The target was a CoA-binding domain-containing protein.

Target sequence: MAFDLHTLRLAGGEAAAQWAMEQENWVIIGIDHEEDHLSLRLVRELQKLGKSVHLVCPRCARDGIKLLGLPVYEFIEDIDEQVDVISLHGDVDQWTLAPHISQRMQWYGDIKVIWPPENLVDDRWVSEMYDYGIAVAYNCRLPI

Starting minibinder: MSRARLRRLRRYTRRYIRRLYRRFRYDDGDFFPDIDDFIDVEVEELADELDEEELEFVRQDVRNFLRLFRRYRRFA

Computed backbone of the complex, before any changes:
């Protein structure tokens, strides 16, 4: 049975967050220039939960820089494996990311949930994500 | 179209997405390329590598990305 995204949207960000925690394939975007320790802890905790984690950083990939000793993709649409959840951190510009999200959905249609930083809510951006078929876990702290 | 052929064509599209991203910063609000010119000049370099069906596939992907890039940068 197909998941009813409209009902999930009406249930709010927490419902989307709960659904994200059920998903296996995660992508982390928004590593702070000098705050790798928070990103490392997040990645390790997700891996302990059995999640597959990929990192996206356009600048790092362009410059050949690995983060946390892991390969880094330039854009989310570059990942040839399944992507279920995108976790946003730091000061990632959601609107700059949006064309890449659309491209990923056009090619693979696999993104289920995006988890923005806590306290970051842009109703227009959330509406665009739901129009693409992606739920948003807004106003929710990762339970890690 | 086969899965392998689609994957190959998507690699070409990713080349132009990277070129756009690296050349035209998202926060440069006063400058953006003419979409038709970008397609006609940049993507046409593939004419010797791709047949017309394949070339049109890449053109459509790149054009769509450029339209969204232009649309969304206003909110960035």
């Amino acid at each position: 049975m197909a998941f009813d995204l409209h009902t999930l949207r009406l249930a709010g960000g927490e419902a989307a967050a709960q659904w994200a925690m059920e998903q296996e394939n995660w992508v982390i975007i928004g590593i702070d220039h000098e705050e790798d320790h928070l990103s490392l802890r997040l990645v390790r905790e997700l891996q302990k939960l059995g999640k597959s984690v990929h990192l996206v950083c356009p600048r790092c990939a362009r410059d050949g820089i690995k983060l946390l000793g892991l390969p880094v993709y330039e854009f989310i649409e570059d990942i040839d494996e399944q992507v279920d959840v995108i976790s946003l951190h730091g000061d990632v510009d959601q609107w700059t990311l949006a064309p890449h999200i659309s491209q990923r959905m056009q090619w693979y249609g696999d993104i289920k949930v995006i988890w923005p930083p806590e306290n970051l809510v842009d109703d227009r951006w959330v509406s665009e994500m739901y129009d693409y078929g992606i739920a948003v876990a807004y106003n929710c702290r990762l339970p890690i | 179209m086969s899965r392998a052929r689609l994957r190959r064509l998507r690699r070409y599209t990713r080349r132009y997405i990277r070129r756009l991203y690296r050349r035209f910063r998202y926060d440069d609000g006063d400058f953006f390329p003419d979409i038709d010119d970008f397609i006609d000049v940049e993507v046409e370099e593939l004419a010797d590598e791709l047949d017309e069906e394949e070339l049109e596939f890449v053109r459509q992907d790149v054009r769509n990305f450029l339209r969204l890039f232009r649309r969304y940068r206003r909110f960035a």

All structures and binding effects described here were predicted by computation, not measured.

## Mutant 1

The starting binder received Y26S and F75M. Its Tyr26 had rested on target Thr96, and its Phe75 on target Trp95 and Arg124. The mutant was predicted to bind far less avidly than the start, which remained the current lead. Ser26 made no steady contact and Met75 reached only Trp95, suggesting that lost aromatic packing was costly.

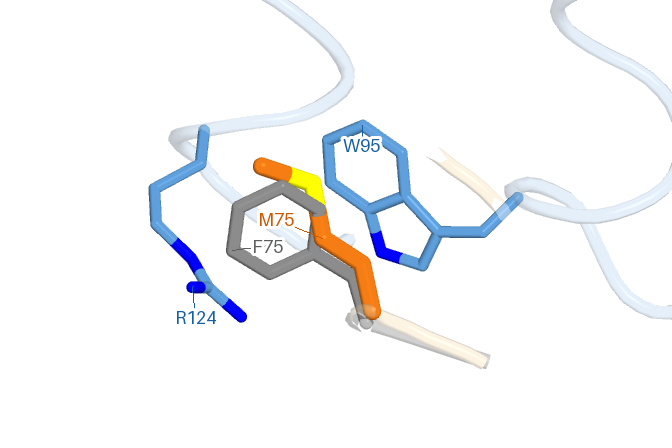
F75M beside target Trp95 and Arg124, with the old side chain gray, the new one orange and target residues blue. Dashes in these pictures mark polar contacts in a single prediction; the text counts only contacts that most of the models share.

## Mutant 2

R25H altered a residue without steady target contact, while F75Y added a hydroxyl to the ring against target Trp95 and Arg124. The predicted effect was favorable, and this mutant became the current lead. Binder Tyr75 kept both partners and His25 found none, while binder Tyr21 gained a hydrogen bond to target His100. Some packing was lost elsewhere, so the contacts did not clearly explain the gain.

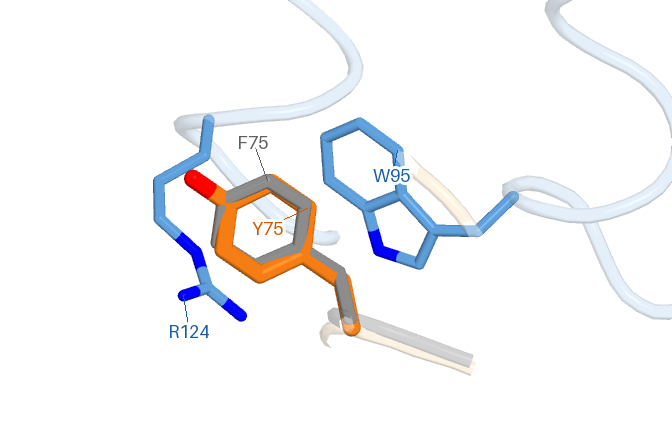
F75Y beside target Trp95 and Arg124.

## Mutant 3

Y72G and Y75L replaced two rings in helix 3. Binder Tyr72 had touched target Trp95, Ala98 and Pro99 and hydrogen-bonded to Glu128 and Tyr132; binder Tyr75 had covered target Trp95 and Arg124. With these changes, affinity was expected to decrease, and both were discarded. Gly72 only grazed the target and Leu75 lost Arg124, probably leaving this patch poorly filled.

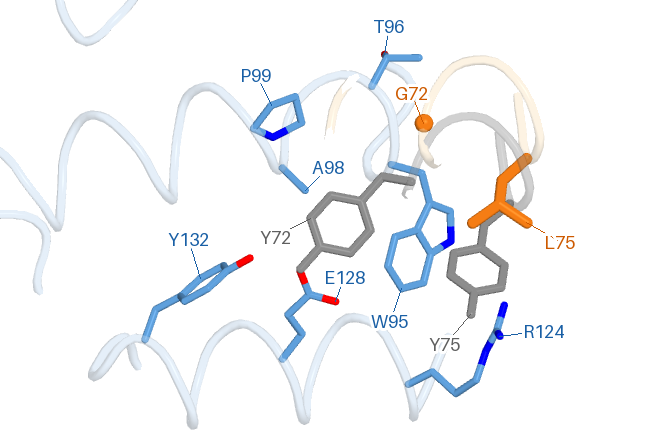
Y72G and Y75L near target Trp95, Pro99, Arg124, Glu128 and Tyr132.

## Mutant 4

R10K, R14K and Y21F altered helix 1. Both arginines had touched target Trp107, with Arg10 hydrogen-bonding to its backbone and Arg14 also pairing with target Asp78 and Asp80. Binder Tyr21 had met target Phe75 and His100. With these changes in place, the modelled binder underperformed the current lead and was set aside. Both lysines still touched Trp107, but the bonds to its backbone, Asp78 and His100 disappeared. Lysine perhaps could not reproduce arginine's reach and hydrogen bonding.

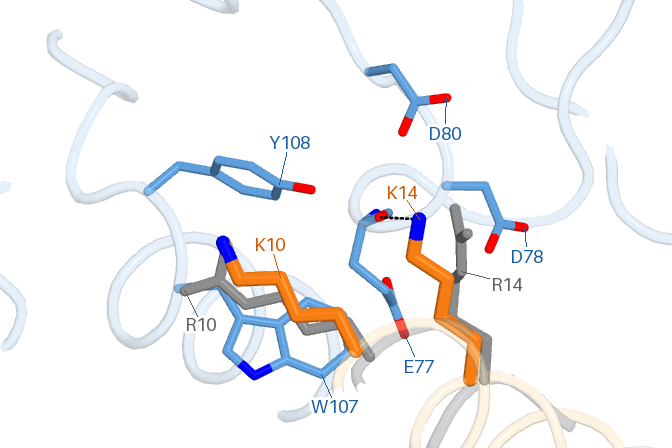
R14K and R10K near target Glu77, Asp78, Asp80 and Trp107.

## Mutant 5

T13V changed a residue lying against target Trp107, and Y21Q one against target Phe75 and His100. What the pair did to predicted binding was weaken it, so neither was kept. Binder Val13 still met Trp107, but Gln21 scarcely reached its partners, making the missing ring the likelier cause.

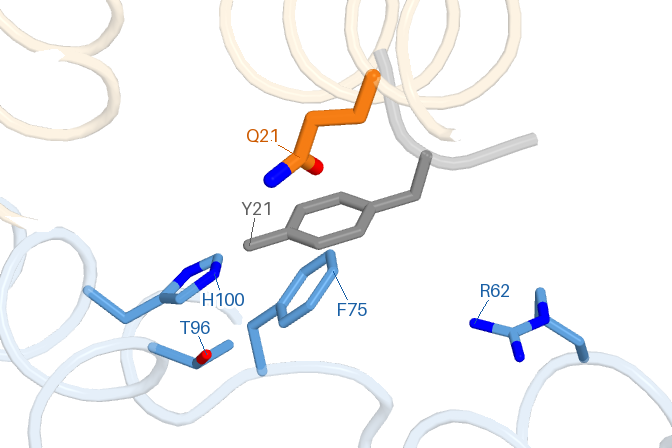
Y21Q near target Phe75 and His100.

## Mutant 6

Y21F was paired with D61S. Binder Tyr21 had contacted target Phe75 and His100, while binder Asp61 had hydrogen-bonded to target Gln106 and Trp107. The mutant was predicted to bind about as avidly as the current lead, which was retained. Phe21 had no steady contact, but Ser61 bonded to Trp107 and, through its backbone, to target Gln103. New packing elsewhere may have offset the losses.

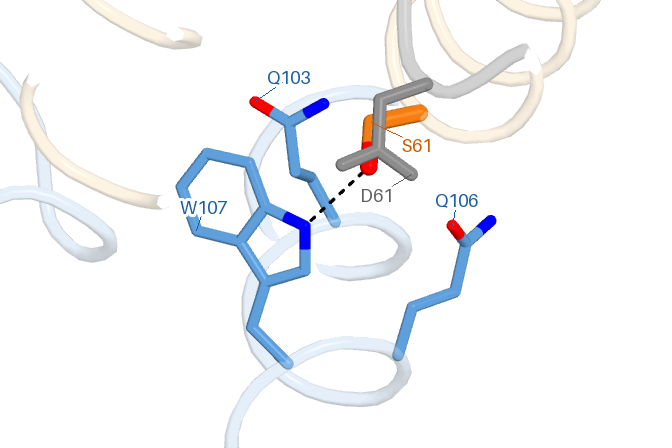
D61S beside target Gln103, Gln106 and Trp107.

## Mutant 7

R18L, Y72F and A76F came together. Binder Arg18 had formed salt bridges with target Glu74 and Asp78, Tyr72 had bonded to target Glu128 and Tyr132, and Ala76 had brushed target Asp93 and Trp95. The computed effect was strongly unfavorable, and the changes were dropped. Leu18 touched only target Phe75, Phe72 kept its packing without the hydrogen bonds, and Phe76 met target Trp95 and Thr96. Added hydrophobic surface apparently could not replace the polar interactions.

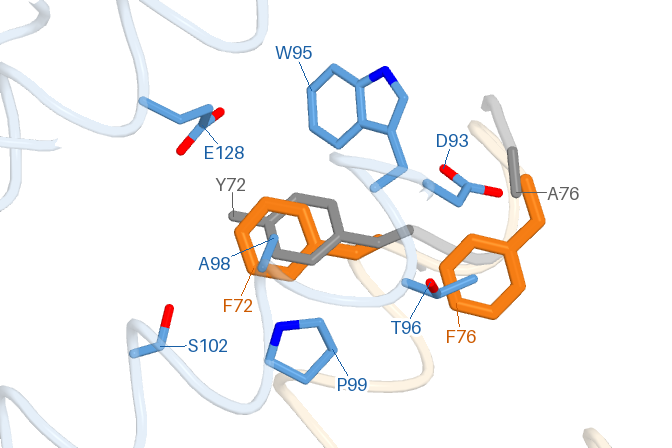
Y72F and A76F near target Trp95, Thr96, Pro99 and Glu128.

## Mutant 8

D61A replaced the residue bonded to target Gln106 and Trp107, and F69V shortened one lying on target Pro99. Affinity was expected to fall, so the current lead stayed. Binder Val69 still touched Pro99, whereas Ala61 made only glancing contact. Unlike serine, alanine has no side-chain group to bond with Trp107, which may explain the difference.

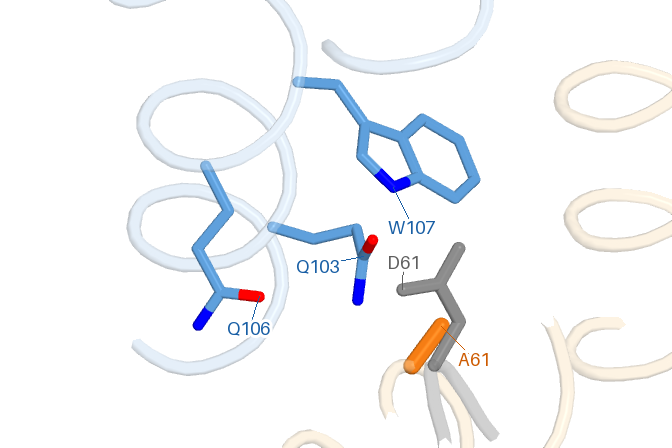
D61A beside target Gln103, Gln106 and Trp107.

## Mutant 9

The changes were F38I, L68A and F69Y. Binder Phe38 had no steady target partner, while Leu68 and Phe69 had both touched target Pro99. With all three in place, the modelled binder roughly matched the current lead without replacing it. Ile38 remained uninvolved, and Ala68 and Tyr69 both still reached Pro99, suggesting some freedom in side-chain size there.

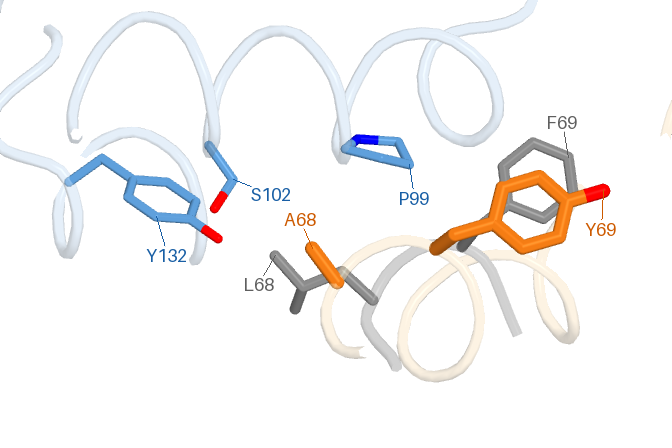
L68A and F69Y near target Pro99, Ser102 and Tyr132.

## Mutant 10

R14G, F65Y and R71K were combined. Binder Arg14 had engaged target Asp78, Asp80 and Trp107, Phe65 had lain on target Pro99 and His100, and Arg71 had paired with target Glu128. What these changes did to predicted binding was strengthen it, making this mutant the current lead. Tyr65 kept its packing and added a hydrogen bond to His100, Lys71 preserved the salt bridge, and Gly14 hardly touched the target. The new hydroxyl plausibly helped, although its contribution was not isolated.

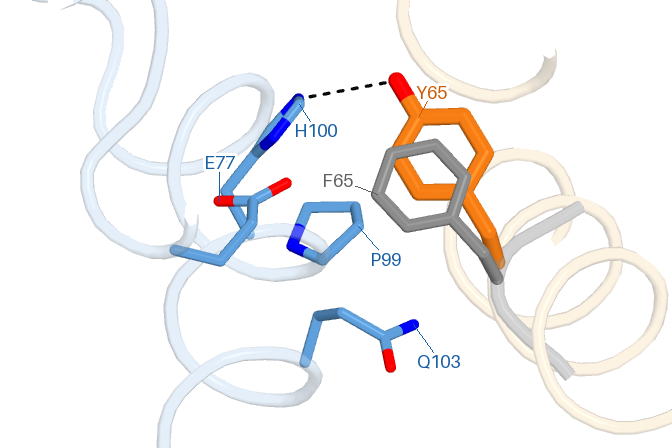
F65Y beside target Pro99, His100 and Gln103.

## Mutant 11

R10M and R18M removed two positive charges. Binder Arg10 had contacted target Trp107 and Tyr108, and binder Arg18 had met target Glu74, Phe75 and Asp78. The mutant was predicted to bind far less avidly than the current lead and was discarded. No reliable bound arrangement emerged, possibly because methionine could supply neither the salt bridges nor the hydrogen bond to the Trp107 backbone.

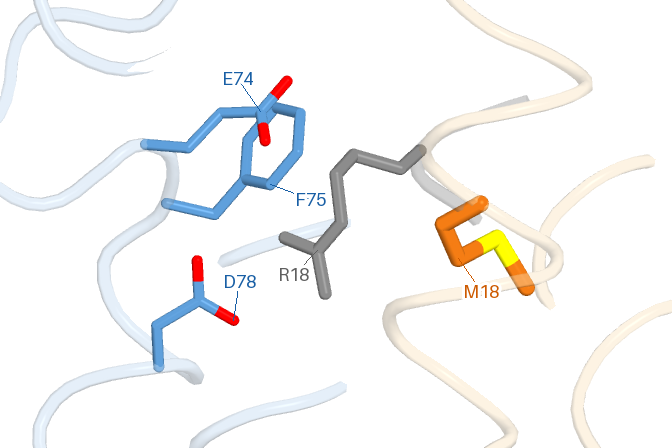
R18M near target Glu74, Phe75 and Asp78.

## Mutant 12

Y21E replaced a ring now resting on target Pro58 and Phe75, and K71S removed the lysine paired with target Glu128. The predicted effect was highly unfavorable, and neither change was kept. The binder could not be placed with confidence. A carboxylate probably suited the nonpolar proline and phenylalanine poorly.

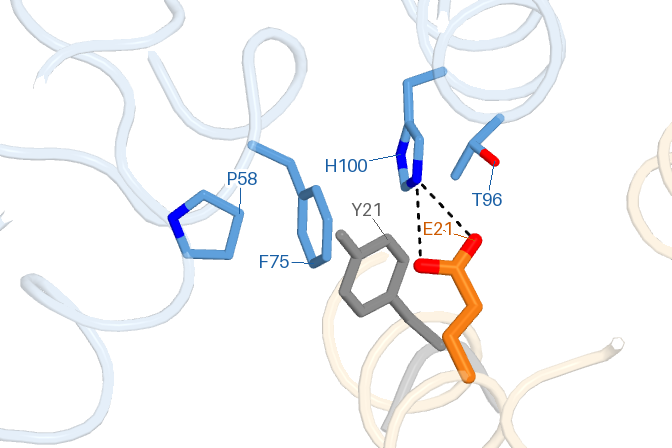
Y21E near target Pro58 and Phe75.

## Mutant 13

R10L and Y65E replaced residues touching target Trp107 and Tyr108, and target Pro99 and His100, respectively. Affinity was expected to drop sharply, so the current lead stood. The binding geometry was uncertain, but binder Leu10 presumably lost the bond to the target backbone, while Glu65 put charge where a ring had fitted.

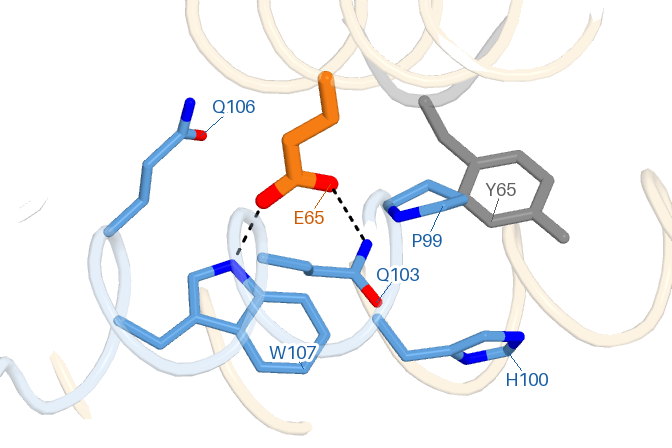
Y65E near target Pro99, His100 and Gln103.

## Mutant 14

The changes were Y26A, F69M and K71L. In the current lead, Tyr26 lay against target Arg62, Phe69 skimmed target Pro99, and Lys71 paired with target Glu128. With these changes in place, the modelled binder about equalled the current lead and was not adopted. Ala26 and Leu71 lacked steady contacts and Met69 remained marginal, suggesting that these positions contributed little.

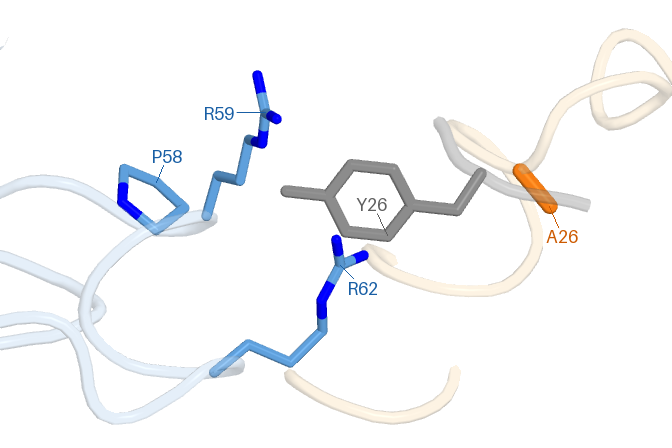
Y26A near target Pro58, Arg59 and Arg62.

## Mutant 15

R18Q, Y72D and Y75D came together. Binder Arg18 had bridged target Glu74 and Asp78, while the tyrosines had covered the target patch around Trp95, Arg124 and Glu128. What the changes did to predicted binding was weaken it greatly, and they were rejected. No dependable complex was obtained. Lost salt bridges, lost ring packing and repulsion from Glu128 could all have contributed.

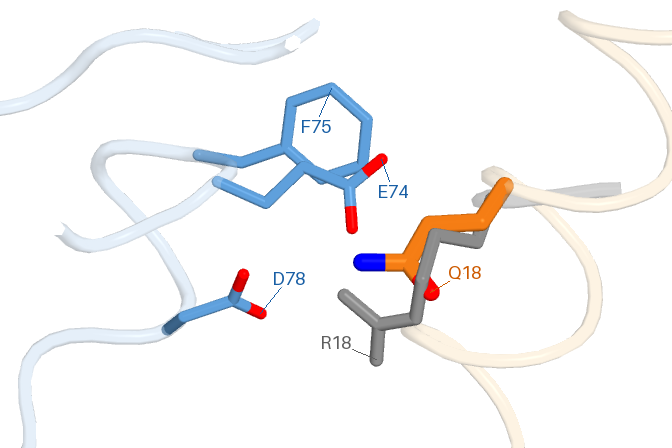
R18Q, laid onto the earlier design's pose, near target Glu74, Phe75 and Asp78.

## Mutant 16

R22Q, F69N and A76V were combined. Binder Arg22 had touched target Arg62 and paired with Glu74; binder Phe69 and Ala76 had only grazed the target. The mutant was predicted to bind far less avidly than the current lead and was dropped. Its position on the target was unresolved. Losing the salt bridge may have mattered, as may asparagine's poor fit in helices.

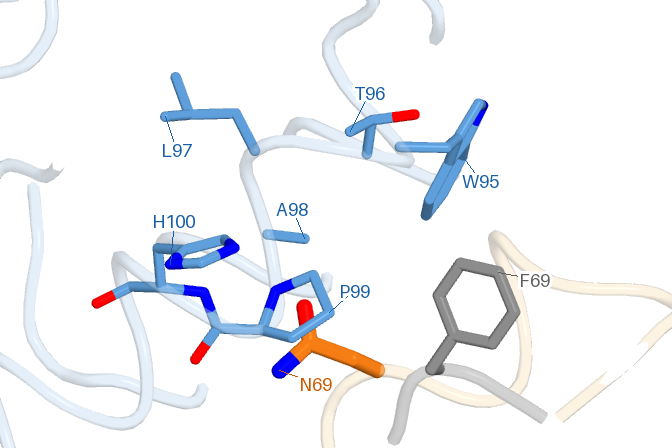
F69N, laid onto the earlier design's pose, near target Thr96, Pro99 and His100.

## What the predictions favored

Mutant 10 was the best design overall, carrying R14G, R25H, F65Y, R71K and F75Y. Its interface was confidently modelled, and its predicted binding was far better than that of the start.

Final sequence: MSRARLRRLRRYTGRYIRRLYRRFHYDDGDFFPDIDDFIDVEVEELADELDEEELEFVRQDVRNYLRLFRKYRRYA

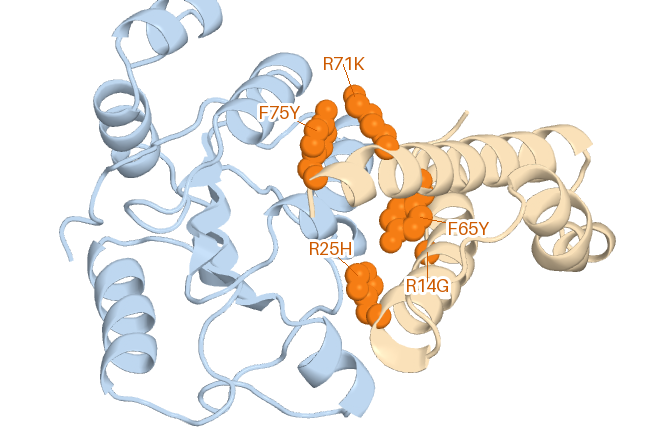
The final complex, with the target pale blue, the binder pale orange and side chains that differ from the start as orange spheres.

On binder helix 1, the predictions favored Arg10 against target Trp107, Arg18 and Arg22 facing the acidic patch around target Glu74, and an aromatic residue at binder position 21 near target Phe75. On helix 3, they favored a hydrogen-bonding side chain at position 61 for target Trp107, and tyrosines at 65, 72 and 75. These rings covered target Pro99 and Trp95, with the first two also bonding to target His100, Glu128 and Tyr132.

Binder positions 14, 26, 38, 68 and 71 appeared more tolerant. The predictions argued against neutralizing Arg10, Arg18 or Arg22, placing alanine at 61, or exchanging the key rings for smaller or acidic side chains. Because every mutant combined changes, each positional preference remained an inference.